# A Nanobody against a Bacterial Ferritin/DPS-Domain Protein, Swap by Swap

The target is a ferritin/DPS domain-containing protein from bacteria, and the sequence here may be one domain of it. Ferritin-like domains are built mainly from bundled helices, and many of them handle iron.

Target sequence: MTDDIDIGVTNHSGEPGPEGEPGRYTLAEFVTLINEDLQNEWTHLQFYLYHASAVTGLHAEEYKEFLTEAAKGELNHVQQFLDCLYGFDFVQPCAGGHPLKTYTRIEDILIEAHTLERQVVANYAKRLEQLKSLDDKVAAAYLEVFYEDQLQDSFEDARHIQRILADVDHRQLRKLNMLDSRK

The binder is a nanobody, a single antibody domain that reaches its target mostly through three loops, CDR1, CDR2 and CDR3.

Starting nanobody: QVQLQESGGGLVQAGGSLRLSCAASERLSNILDMGWFRQAPGREREFLAQIIIVIGKAYYAESVKDRTTISRDNAKNTVYLEMNNLNADDTGIYFCAAGRLDDEFSYDEFDYWGQGTQVTVSS

Computed backbone of the complex, before any changes:
């Protein structure tokens, strides 16, 4: 048996039970989800750091400063996820993120950043719901606080990006206002 | 598809208080966040308050934070806005809004909006 840490189950309850019962998670299965979240945090760190150097144009220094501070925030999140995972023995924490999509325009960078932060917030809200089905109550209590803090931080980041996007829109309104329609 | 219904509007005397309700058509556990906005005649829609449903954390516009409270009642699928010490500038249409827990996000803050409820503050 070469893949002993392979839980092999996605969204599966993990608890063999009667028909129609709600899903359950073992601690080992949930730790795998935490590791996936760590990988996303690495990706976000890389996203912000890369684009802090790539941004150019009239207001580039303001945007570089913002993206650099966002990268520092993600570095802190990466460290917190690593510390969390090393508190368990089930998986080796991932050491890097996914390949990046890259952009040249500040508007595109900020739109993607906002999307990423909102997706993280939604994902961590799902983790909090999933923790209600974790069979290890002591771990669930710890992880609930951990994920609440992570969720709040990302939500505040998304709010901050939204305010910056509004400012970018005002500065570039003549170029984009008539063609920037979403449905 | 989340439907939102505001209630509790109407005529309020200056110095009085406002309590609005926003009932959602589905469980709040399917909603990421909800917020309250208002729009006075001839003005842009203004953010007032926002709550993250799963953790109960609230955020407020600086202009109203000292006199405003947003809260939730998961059993009733309802979010509330309370605002004290009203004045004429608080007159307008108050809107409830909600964001989905899952799905593609636009860069707009909220996907679903109620029809609004009129609040009029008399002197």
């Amino acid at each position: 048996m070469t893949d002993d840490i392979d839980i092999g189950v996605t969204n599966h309850s993990g608890e063999p039970g009667p028909e129609g019962e709600p899903g359950r998670y073992t601690l080992a299965e949930f730790v795998t989800l935490i590791n996936e979240d760590l990988q996303n945090e690495w990706t976000h760190l890389q996203f912000y750091l890369y684009h802090a150097s790539a941004v150019t144009g009239l207001h580039a220094e303001e945007y570089k400063e913002f993206l650099t501070e966002a990268a520092k925030g993600e570095l802190n999140h990466v460290q917190q996820f690593l510390d969390c995972l090393y508190g368990f023995d089930f998986v080796q924490p991932c050491a890097g993120g996914h390949p990046l999509k890259t952009y040249t325009r500040i508007e595109d960078i900020l739109i993607e950043a906002h999307t990423l932060e909102r997706q993280v917030v939604a994902n961590y809200a799902k983790r909090l719901e999933q923790l209600k089905s974790l069979d290890d109550k002591v771990a669930a209590a710890y992880l609930e606080v951990f994920y609440e803090d992570q969720l709040q931080d990302s939500f505040e980041d998304a709010r901050h990006i939204q305010r910056i996007l509004a400012d970018v829109d005002h500065r570039q309104l003549r170029k984009l206002n008539m063609l920037d329609s979403r449905k | 598809q989340v439907q939102l219904q505001e209630s509790g509007g109407g005529l309020v005397q200056a110095g009085g208080s406002l309590r609005l309700s926003c009932a959602a058509s589905e469980r709040l556990s399917n909603i990421l966040d909800m917020g309250w906005f208002r729009q006075a005649p001839g003005r842009e829609r203004e953010f007032l308050a926002q709550i993250i449903i799963v953790i109960g954390k609230a955020y407020y516009a600086e202009s109203v934070k000292d006199r405003t409270t947003i809260s939730r009642d998961n059993a009733k699928n309802t979010v509330y806005l309370e605002m004290n010490n009203l004045n004429a500038d608080d007159t307008g249409i108050y809107f409830c809004a909600a964001g989905r827990l899952d799905d593609e996000f636009s860069y707009d803050e909220f996907d679903y909006w109620g029809q609004g409820t009129q609040v009029t503050v008399s002197s």

Residues are numbered sequentially along each chain as shown, not by an antibody scheme.

The site lies on target helices. One stretch runs from I111 to L128 and another from E148 to Q162. Together they offer a greasy surface (V121, A122, A125, L128, L151, F155) edged with charged and polar groups, notably R118, E156 and R159.

In the starting model, CDR2 covers much of the greasy surface with I52, V54 and I55, while Y59 and Q50 reach the polar edge. CDR1 contributes L32, against target V121, and D33, which forms a salt bridge with target R118. CDR3 adds L101 and F105 around target A122.

Structures and outcomes alike are computed; no experiment stands behind them, and whether any of these designs really binds is unknown. Each round applies one or more swaps to the incumbent, the best design so far, and compares the result with it.

## Round 1: V54N

The swap V54N, in CDR2, makes the modelled interface deteriorate sharply, and the incumbent stays. V54 rests against target A125 and L128, both nonpolar. With N54 the model settles on no reliable placement, so there are no new contacts to read. A likely reason is polarity: asparagine's amide gains little from greasy neighbors.

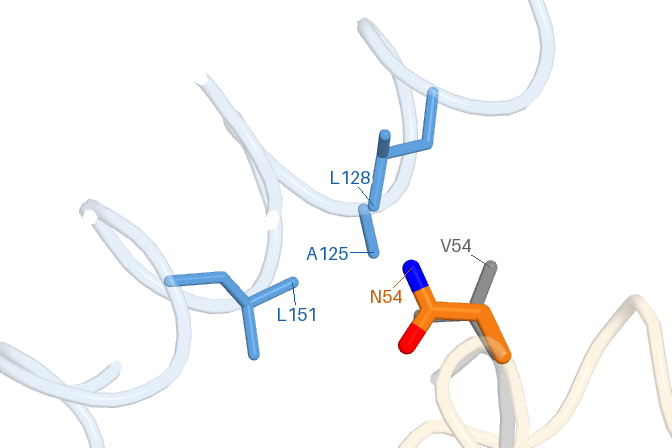
V54N laid onto the earlier design's pose, with the old side chain gray, the new one orange and target residues A125, L128 and L151 blue. The close-ups each come from a single predicted structure, whose polar contacts are dashed; only those that persist from model to model count as bonds in the text.

## Round 2: L101W and F105I

Two CDR3 swaps, L101W and F105I, leave the modelled interface about where it was, so neither is carried forward. L101 sits against target A122; W101 keeps that contact and adds K126. F105 touches target R118, Q119 and A122, whereas the smaller I105 keeps only Q119. Contact gained at one position may offset contact lost at the other, though the pair cannot show this.

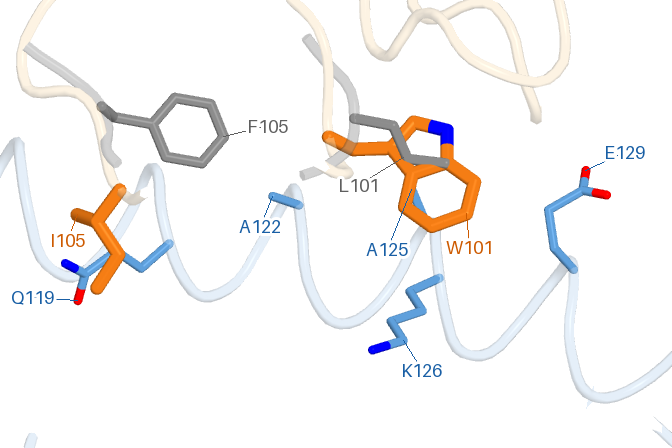
L101W and F105I, with the old binder laid onto the new pose, near target residues Q119, A122, A125, K126 and E129.

## Round 3: Y59K

With Y59K, in CDR2, the modelled interface deteriorates by a large margin, and Y59 stays. This tyrosine lies against target F155, E156 and R159 and hydrogen-bonds to E156. The lysine variant has no pose firm enough to interpret. Lysine could in principle pair with E156, but it lacks an aromatic ring to set against F155 and brings positive charge near R159, which probably costs more.

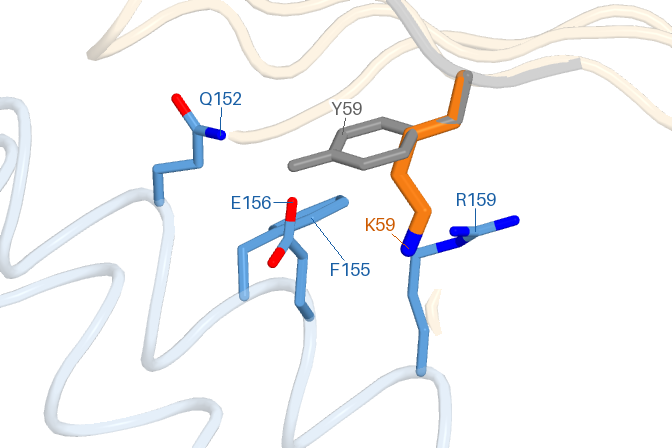
Y59K laid onto the earlier design's pose, near target residues Q152, F155, E156 and R159.

## Round 4: L32A and D33E

L32A and D33E, neighbors in CDR1, are swapped together, and the modelled interface plainly deteriorates. The incumbent keeps both original residues. L32 covers target V121, while D33 pairs with R118 and touches F155. The model gives neither new residue a dependable position. Alanine offers less nonpolar surface than leucine, and that may contribute, but the round cannot separate the two swaps.

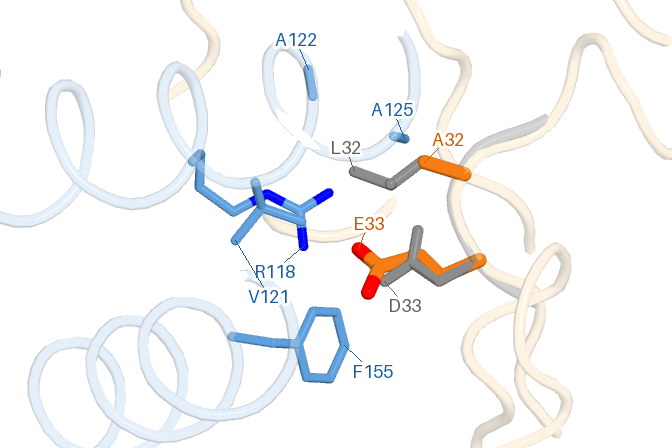
L32A and D33E laid onto the earlier design's pose, near target residues R118, V121, A122, A125 and F155.

## Round 5: D33Q and F105D

Pairing D33Q in CDR1 with F105D in CDR3 makes the modelled interface deteriorate, again plainly, and the incumbent is unchanged. Q33 is left with a marginal contact to target F155 and no salt bridge to R118. D105 holds no lasting contact, where F105 had met R118, Q119 and A122. The whole pose shifts: Y107 loses target L165, and the backbone of D108 picks up a hydrogen bond to R118. The likeliest cost is the loss of D33's negative charge and F105's ring together, in unknown shares.

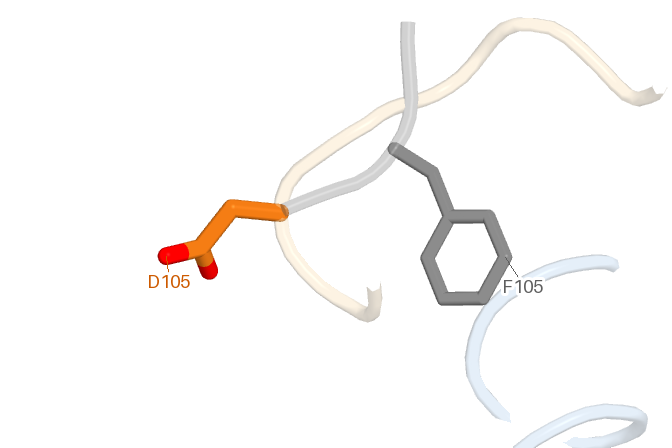
F105D, with the old binder laid onto the new pose; no target residue is close enough to be drawn.

## Round 6: L101W

Now L101W is tried alone, and the modelled interface deteriorates plainly, so L101 remains. The leucine's partner is target A122, a small nonpolar residue. This time the tryptophan has no trustworthy placement. Its bulk may be hard to accommodate while F105 is still present, which would fit the neutral result when F105I came with it.

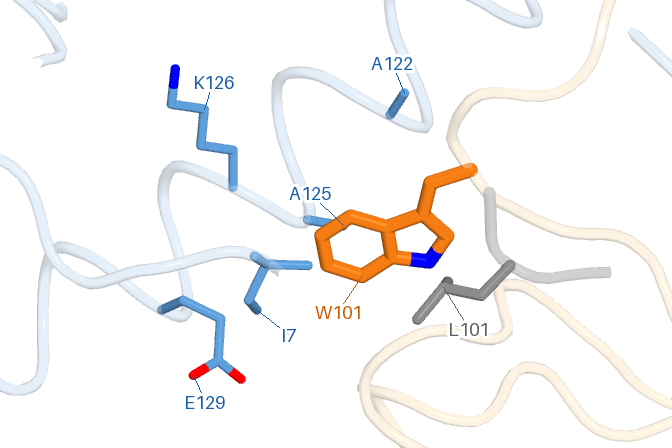
L101W near target residues I7, A122, A125, K126 and E129.

## Round 7: I52Y

I52Y, in CDR2, brings a large deterioration in the modelled interface, and the incumbent keeps I52. The isoleucine nestles against target L151 and F155. Once it becomes tyrosine, the prediction no longer commits to a binding arrangement. The larger side chain, with its polar hydroxyl, probably suits this greasy spot less well than a compact aliphatic one.

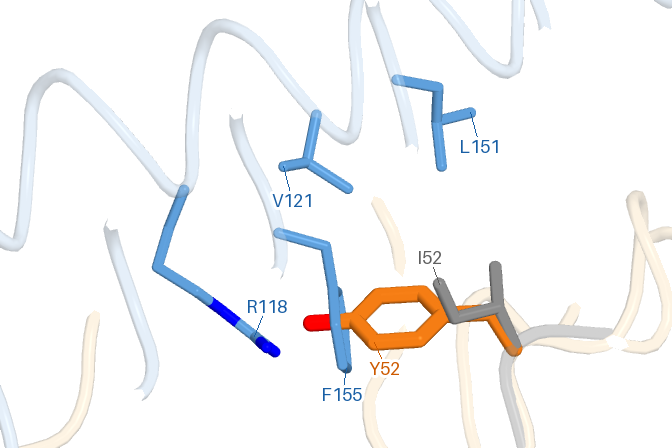
I52Y laid onto the earlier design's pose, near target residues R118, V121, L151 and F155.

## Round 8: Y59N and E109K

Y59N in CDR2 and E109K in CDR3 together make the modelled interface deteriorate plainly, and both are dropped. Y59 supplies contact with target F155, E156 and R159 plus the hydrogen bond to E156; E109 lies against Q162. Neither replacement can be placed with confidence. Asparagine, like the lysine tried earlier at 59, has no aromatic ring, a plausible part of the loss, but E109K also reverses a charge and could share the blame.

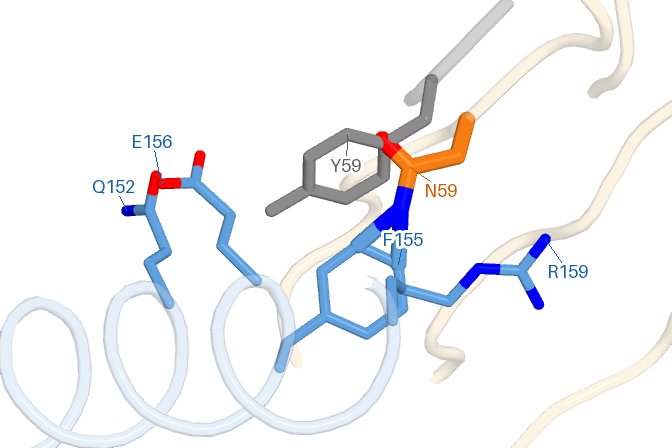
Y59N near target residues Q152, F155, E156 and R159.

## Round 9: I52L

I52L, in CDR2, improves the modelled interface by a large margin and becomes part of the incumbent. Both residues touch the same target pair, L151 and F155, so the contacts do not explain the size of the gain. Leucine and isoleucine are equally large and equally nonpolar, differing only in where they branch; a better fit of shape is a reasonable guess.

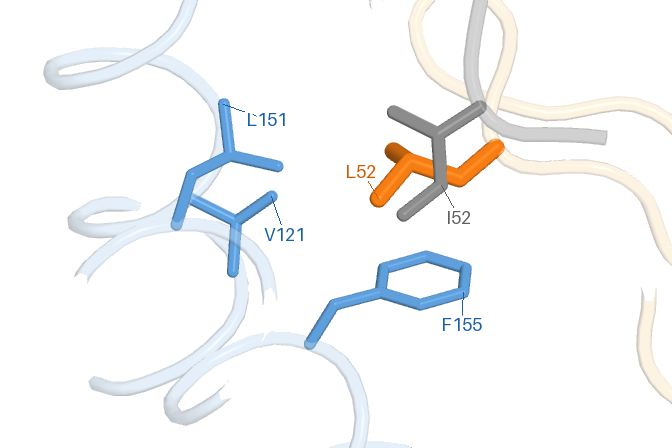
I52L near target residues V121, L151 and F155.

## Round 10: G99A and E109D

Two CDR3 swaps, G99A and E109D, improve the modelled interface plainly, and both join the incumbent. A99 sits at the fringe of target R118, just as G99 did. At 109, the acid keeps its salt bridge and backbone hydrogen bond to R118, adds contact with that residue and a hydrogen bond to H114, and gives up Q162. Elsewhere, D102 forms a salt bridge with target K126. The shorter acid may suit R118 and H114 better, but G99A's share is unknown.

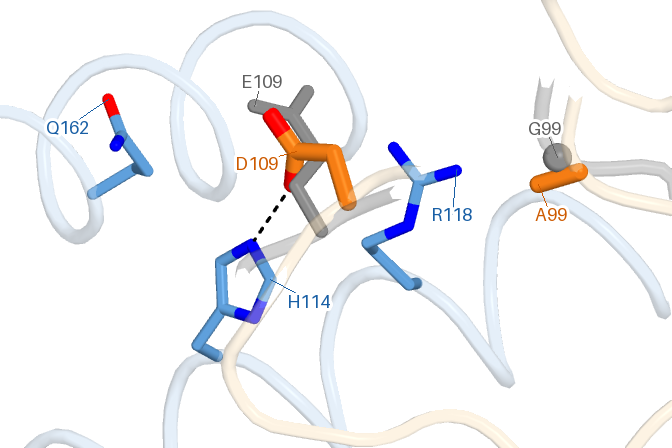
G99A and E109D near target residues H114, R118 and Q162.

## Round 11: L32W and S106T

L32W in CDR1 with S106T in CDR3 sends the modelled interface sharply downhill, and neither is kept. In the incumbent, L32 covers target V121 and A122, and the backbone of S106 hydrogen-bonds to H114. The variant yields no settled pose, so the fate of those contacts is unclear. Tryptophan's bulk is a possible problem beside V121 and A122, though S106T is not cleared by this round.

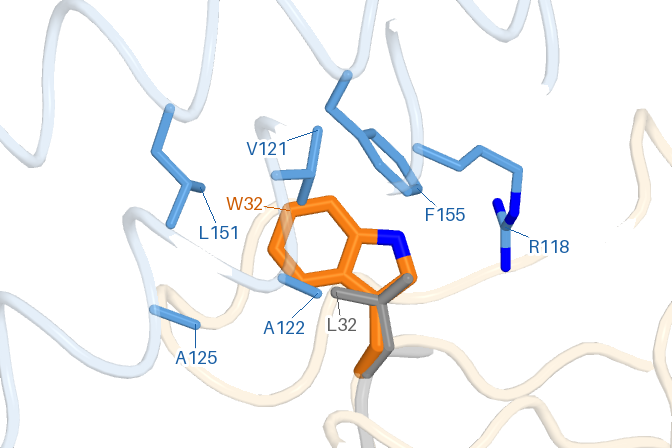
L32W laid onto the earlier design's pose, near target residues R118, V121, A122, A125, L151 and F155.

## Round 12: L32H and D102K

L32H in CDR1 and D102K in CDR3 also produce a large deterioration in the modelled interface; the incumbent holds. L32 touches target V121 and A122, and D102 pairs with K126. The prediction is too uncertain to locate either new side chain. D102K would set a positive charge near a positive K126, and histidine is more polar than leucine, so either swap could hurt.

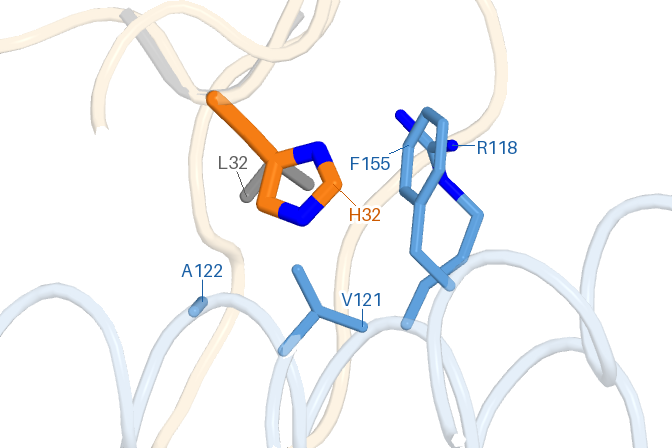
L32H laid onto the earlier design's pose, near target residues R118, V121, A122 and F155.

## Round 13: L52F and Y59V

Within CDR2, L52F and Y59V together make the modelled interface deteriorate greatly, and both are rejected. L52 lies on target L151 and F155; Y59 meets F155, E156 and R159 and hydrogen-bonds to E156. No clear binding pose emerges for the pair. Valine's side chain cannot make that hydrogen bond, which may matter, while the effect of L52F alone stays open.

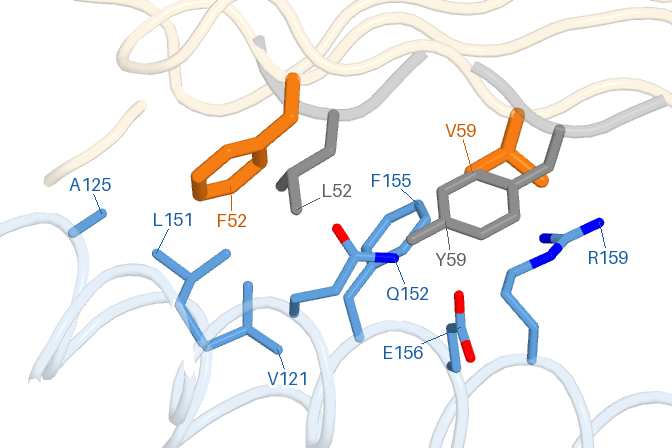
L52F and Y59V near target residues V121, A125, L151, Q152, F155, E156 and R159.

## Round 14: D33N

D33N, a lone swap in CDR1, causes a large deterioration in the modelled interface, so the aspartate stays. N33 still touches target F155 but no longer has the salt bridge to R118. Nearby, L32 loses A122 and Q50 loses its hydrogen bond to R159. Asparagine is close to aspartate in size but uncharged, so the missing negative charge is the likely cause.

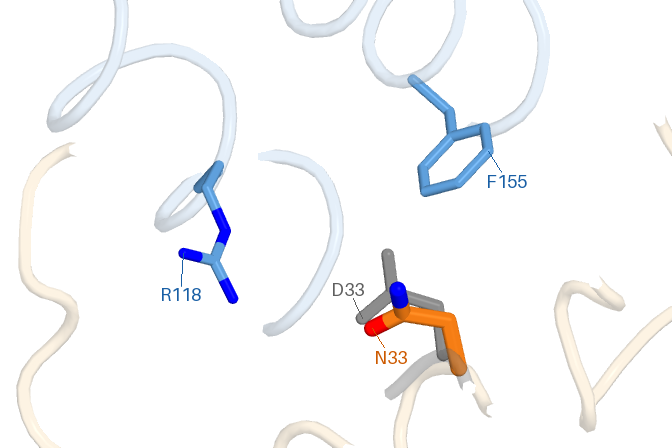
D33N near target residues R118 and F155.

## Round 15: Q50M

Q50M, in CDR2, makes the modelled interface deteriorate by a large margin, and Q50 is retained. M50 still lies against target F155 and R159, but the hydrogen bond to R159 is gone. V54 and I55 also lose contact with L151, and the backbone of Y107 loses its hydrogen bond to H114. Methionine's nonpolar side chain probably cannot replace glutamine's polar link to R159.

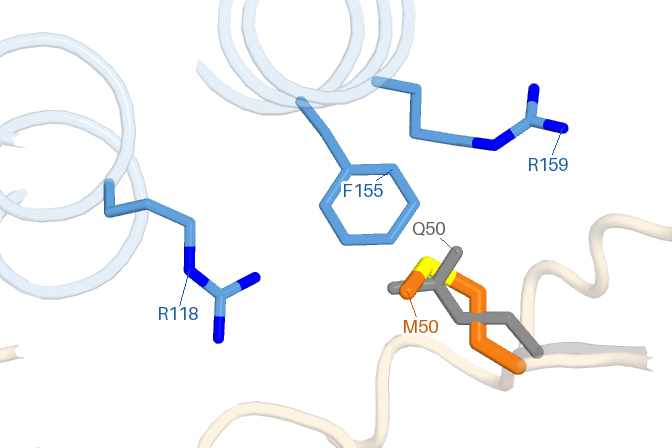
Q50M near target residues R118, F155 and R159.

## Round 16: L52I and F105P

Reverting 52 with L52I while changing CDR3 with F105P leaves the modelled interface essentially level, and the incumbent is kept. I52 touches the same target residues, L151 and F155. P105 keeps R118 and Q119 but trades A122 for T115. L101 gains K126, while V54 and I55 lose L151 and Y107's backbone loses H114. These mixed changes don't show how the two swaps balance.

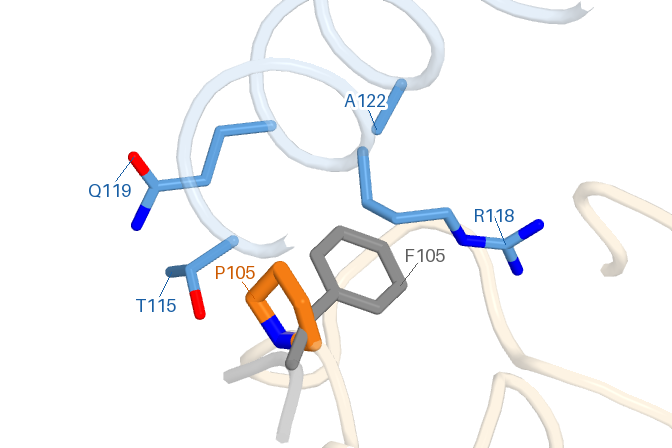
F105P near target residues T115, R118, Q119 and A122.

## Round 17: S106T and D108E

S106T and D108E, both in CDR3, improve the modelled interface plainly and are carried forward together. The contacts offer no ready explanation. S106's backbone hydrogen bond to target H114 gives way to a slight brush of T106 against H114 and T115, and E108 stays at the edge of H114, as D108 did. Both swaps preserve chemical character, adding a little size.

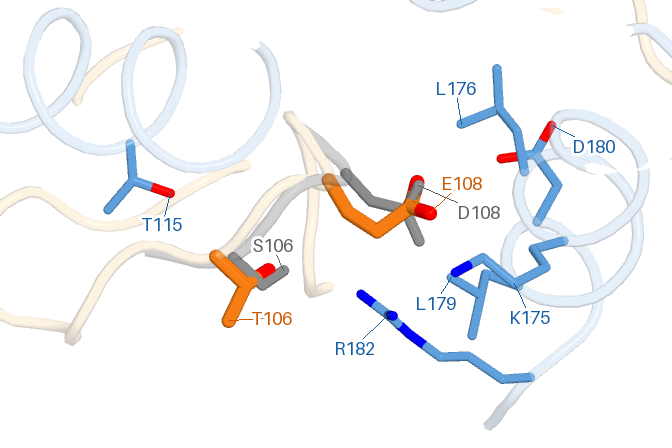
S106T and D108E, with the old binder laid onto the new pose, near target residues T115, K175, L176, L179, D180 and R182.

## Round 18: L52I and D109E

L52I in CDR2 and D109E in CDR3 undo two earlier changes at once, and the modelled interface plainly deteriorates. The incumbent keeps L52 and D109. I52 retains target L151 and F155, though V54 loses L151. E109 keeps the salt bridge and backbone hydrogen bond to R118 but loses the hydrogen bond to H114 and its packing on R118. The longer acid may fit less well here, but L52I could also contribute.

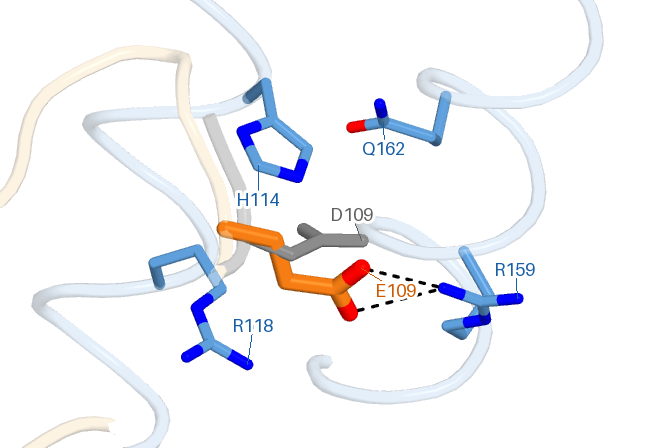
D109E near target residues H114, R118, R159 and Q162.

## The best design

The best design overall is the incumbent after S106T and D108E, carrying I52L, G99A, E109D, S106T and D108E. Its modelled interface is far better than the start's, and its predicted pose is confident.

Final nanobody: QVQLQESGGGLVQAGGSLRLSCAASERLSNILDMGWFRQAPGREREFLAQILIVIGKAYYAESVKDRTTISRDNAKNTVYLEMNNLNADDTGIYFCAAARLDDEFTYEDFDYWGQGTQVTVSS

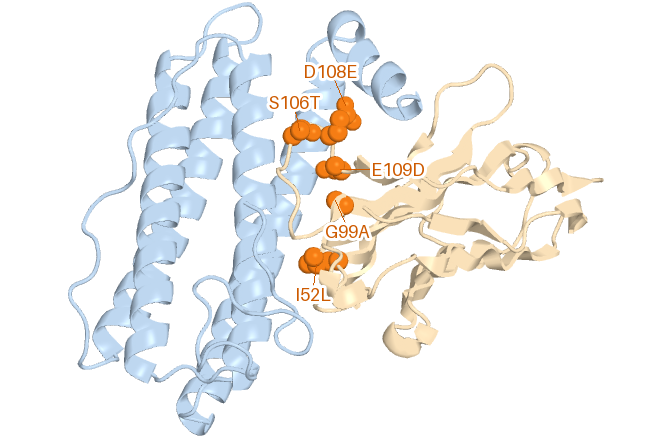
The whole final complex, with the target pale blue, the binder pale orange and the side chains that differ from the start shown as orange spheres.

## What this target wants from a binder

The predictions favor a greasy CDR2 center set against the target's nonpolar helix surface. Position 52 does best with leucine. Isoleucine makes the same contacts but scarcely explains its own shortfall, tyrosine fails alone, and phenylalanine fails in a pair. Position 54 wants a nonpolar side chain; asparagine there is costly.

Around that center, specific polar groups matter. D33 should keep its negative charge for target R118, since asparagine alone loses the salt bridge and fares far worse. Q50 should keep its hydrogen bond to R159, which methionine cannot supply. Y59 joins an aromatic ring to a hydrogen bond with E156; lysine fails alone, and asparagine and valine fail in pairs.

At 32, leucine is the safe choice over target V121 and A122. Alanine, tryptophan and histidine all appear in losing rounds, but always with a partner swap, so the case is suggestive.

In CDR3, leucine is favored over tryptophan at 101 unless 105 changes too. Position 105 looks more forgiving: isoleucine and proline appear in level rounds, aspartate in a losing one, all paired. At 109, a short acid facing R118 and H114 is favored, though its evidence is also paired. T106 and E108 help as a pair, for reasons the contacts leave open.

What to avoid, then, is polarity in the greasy center, loss of the negative charge facing R118, and bulky aromatics where a compact aliphatic side chain already fits.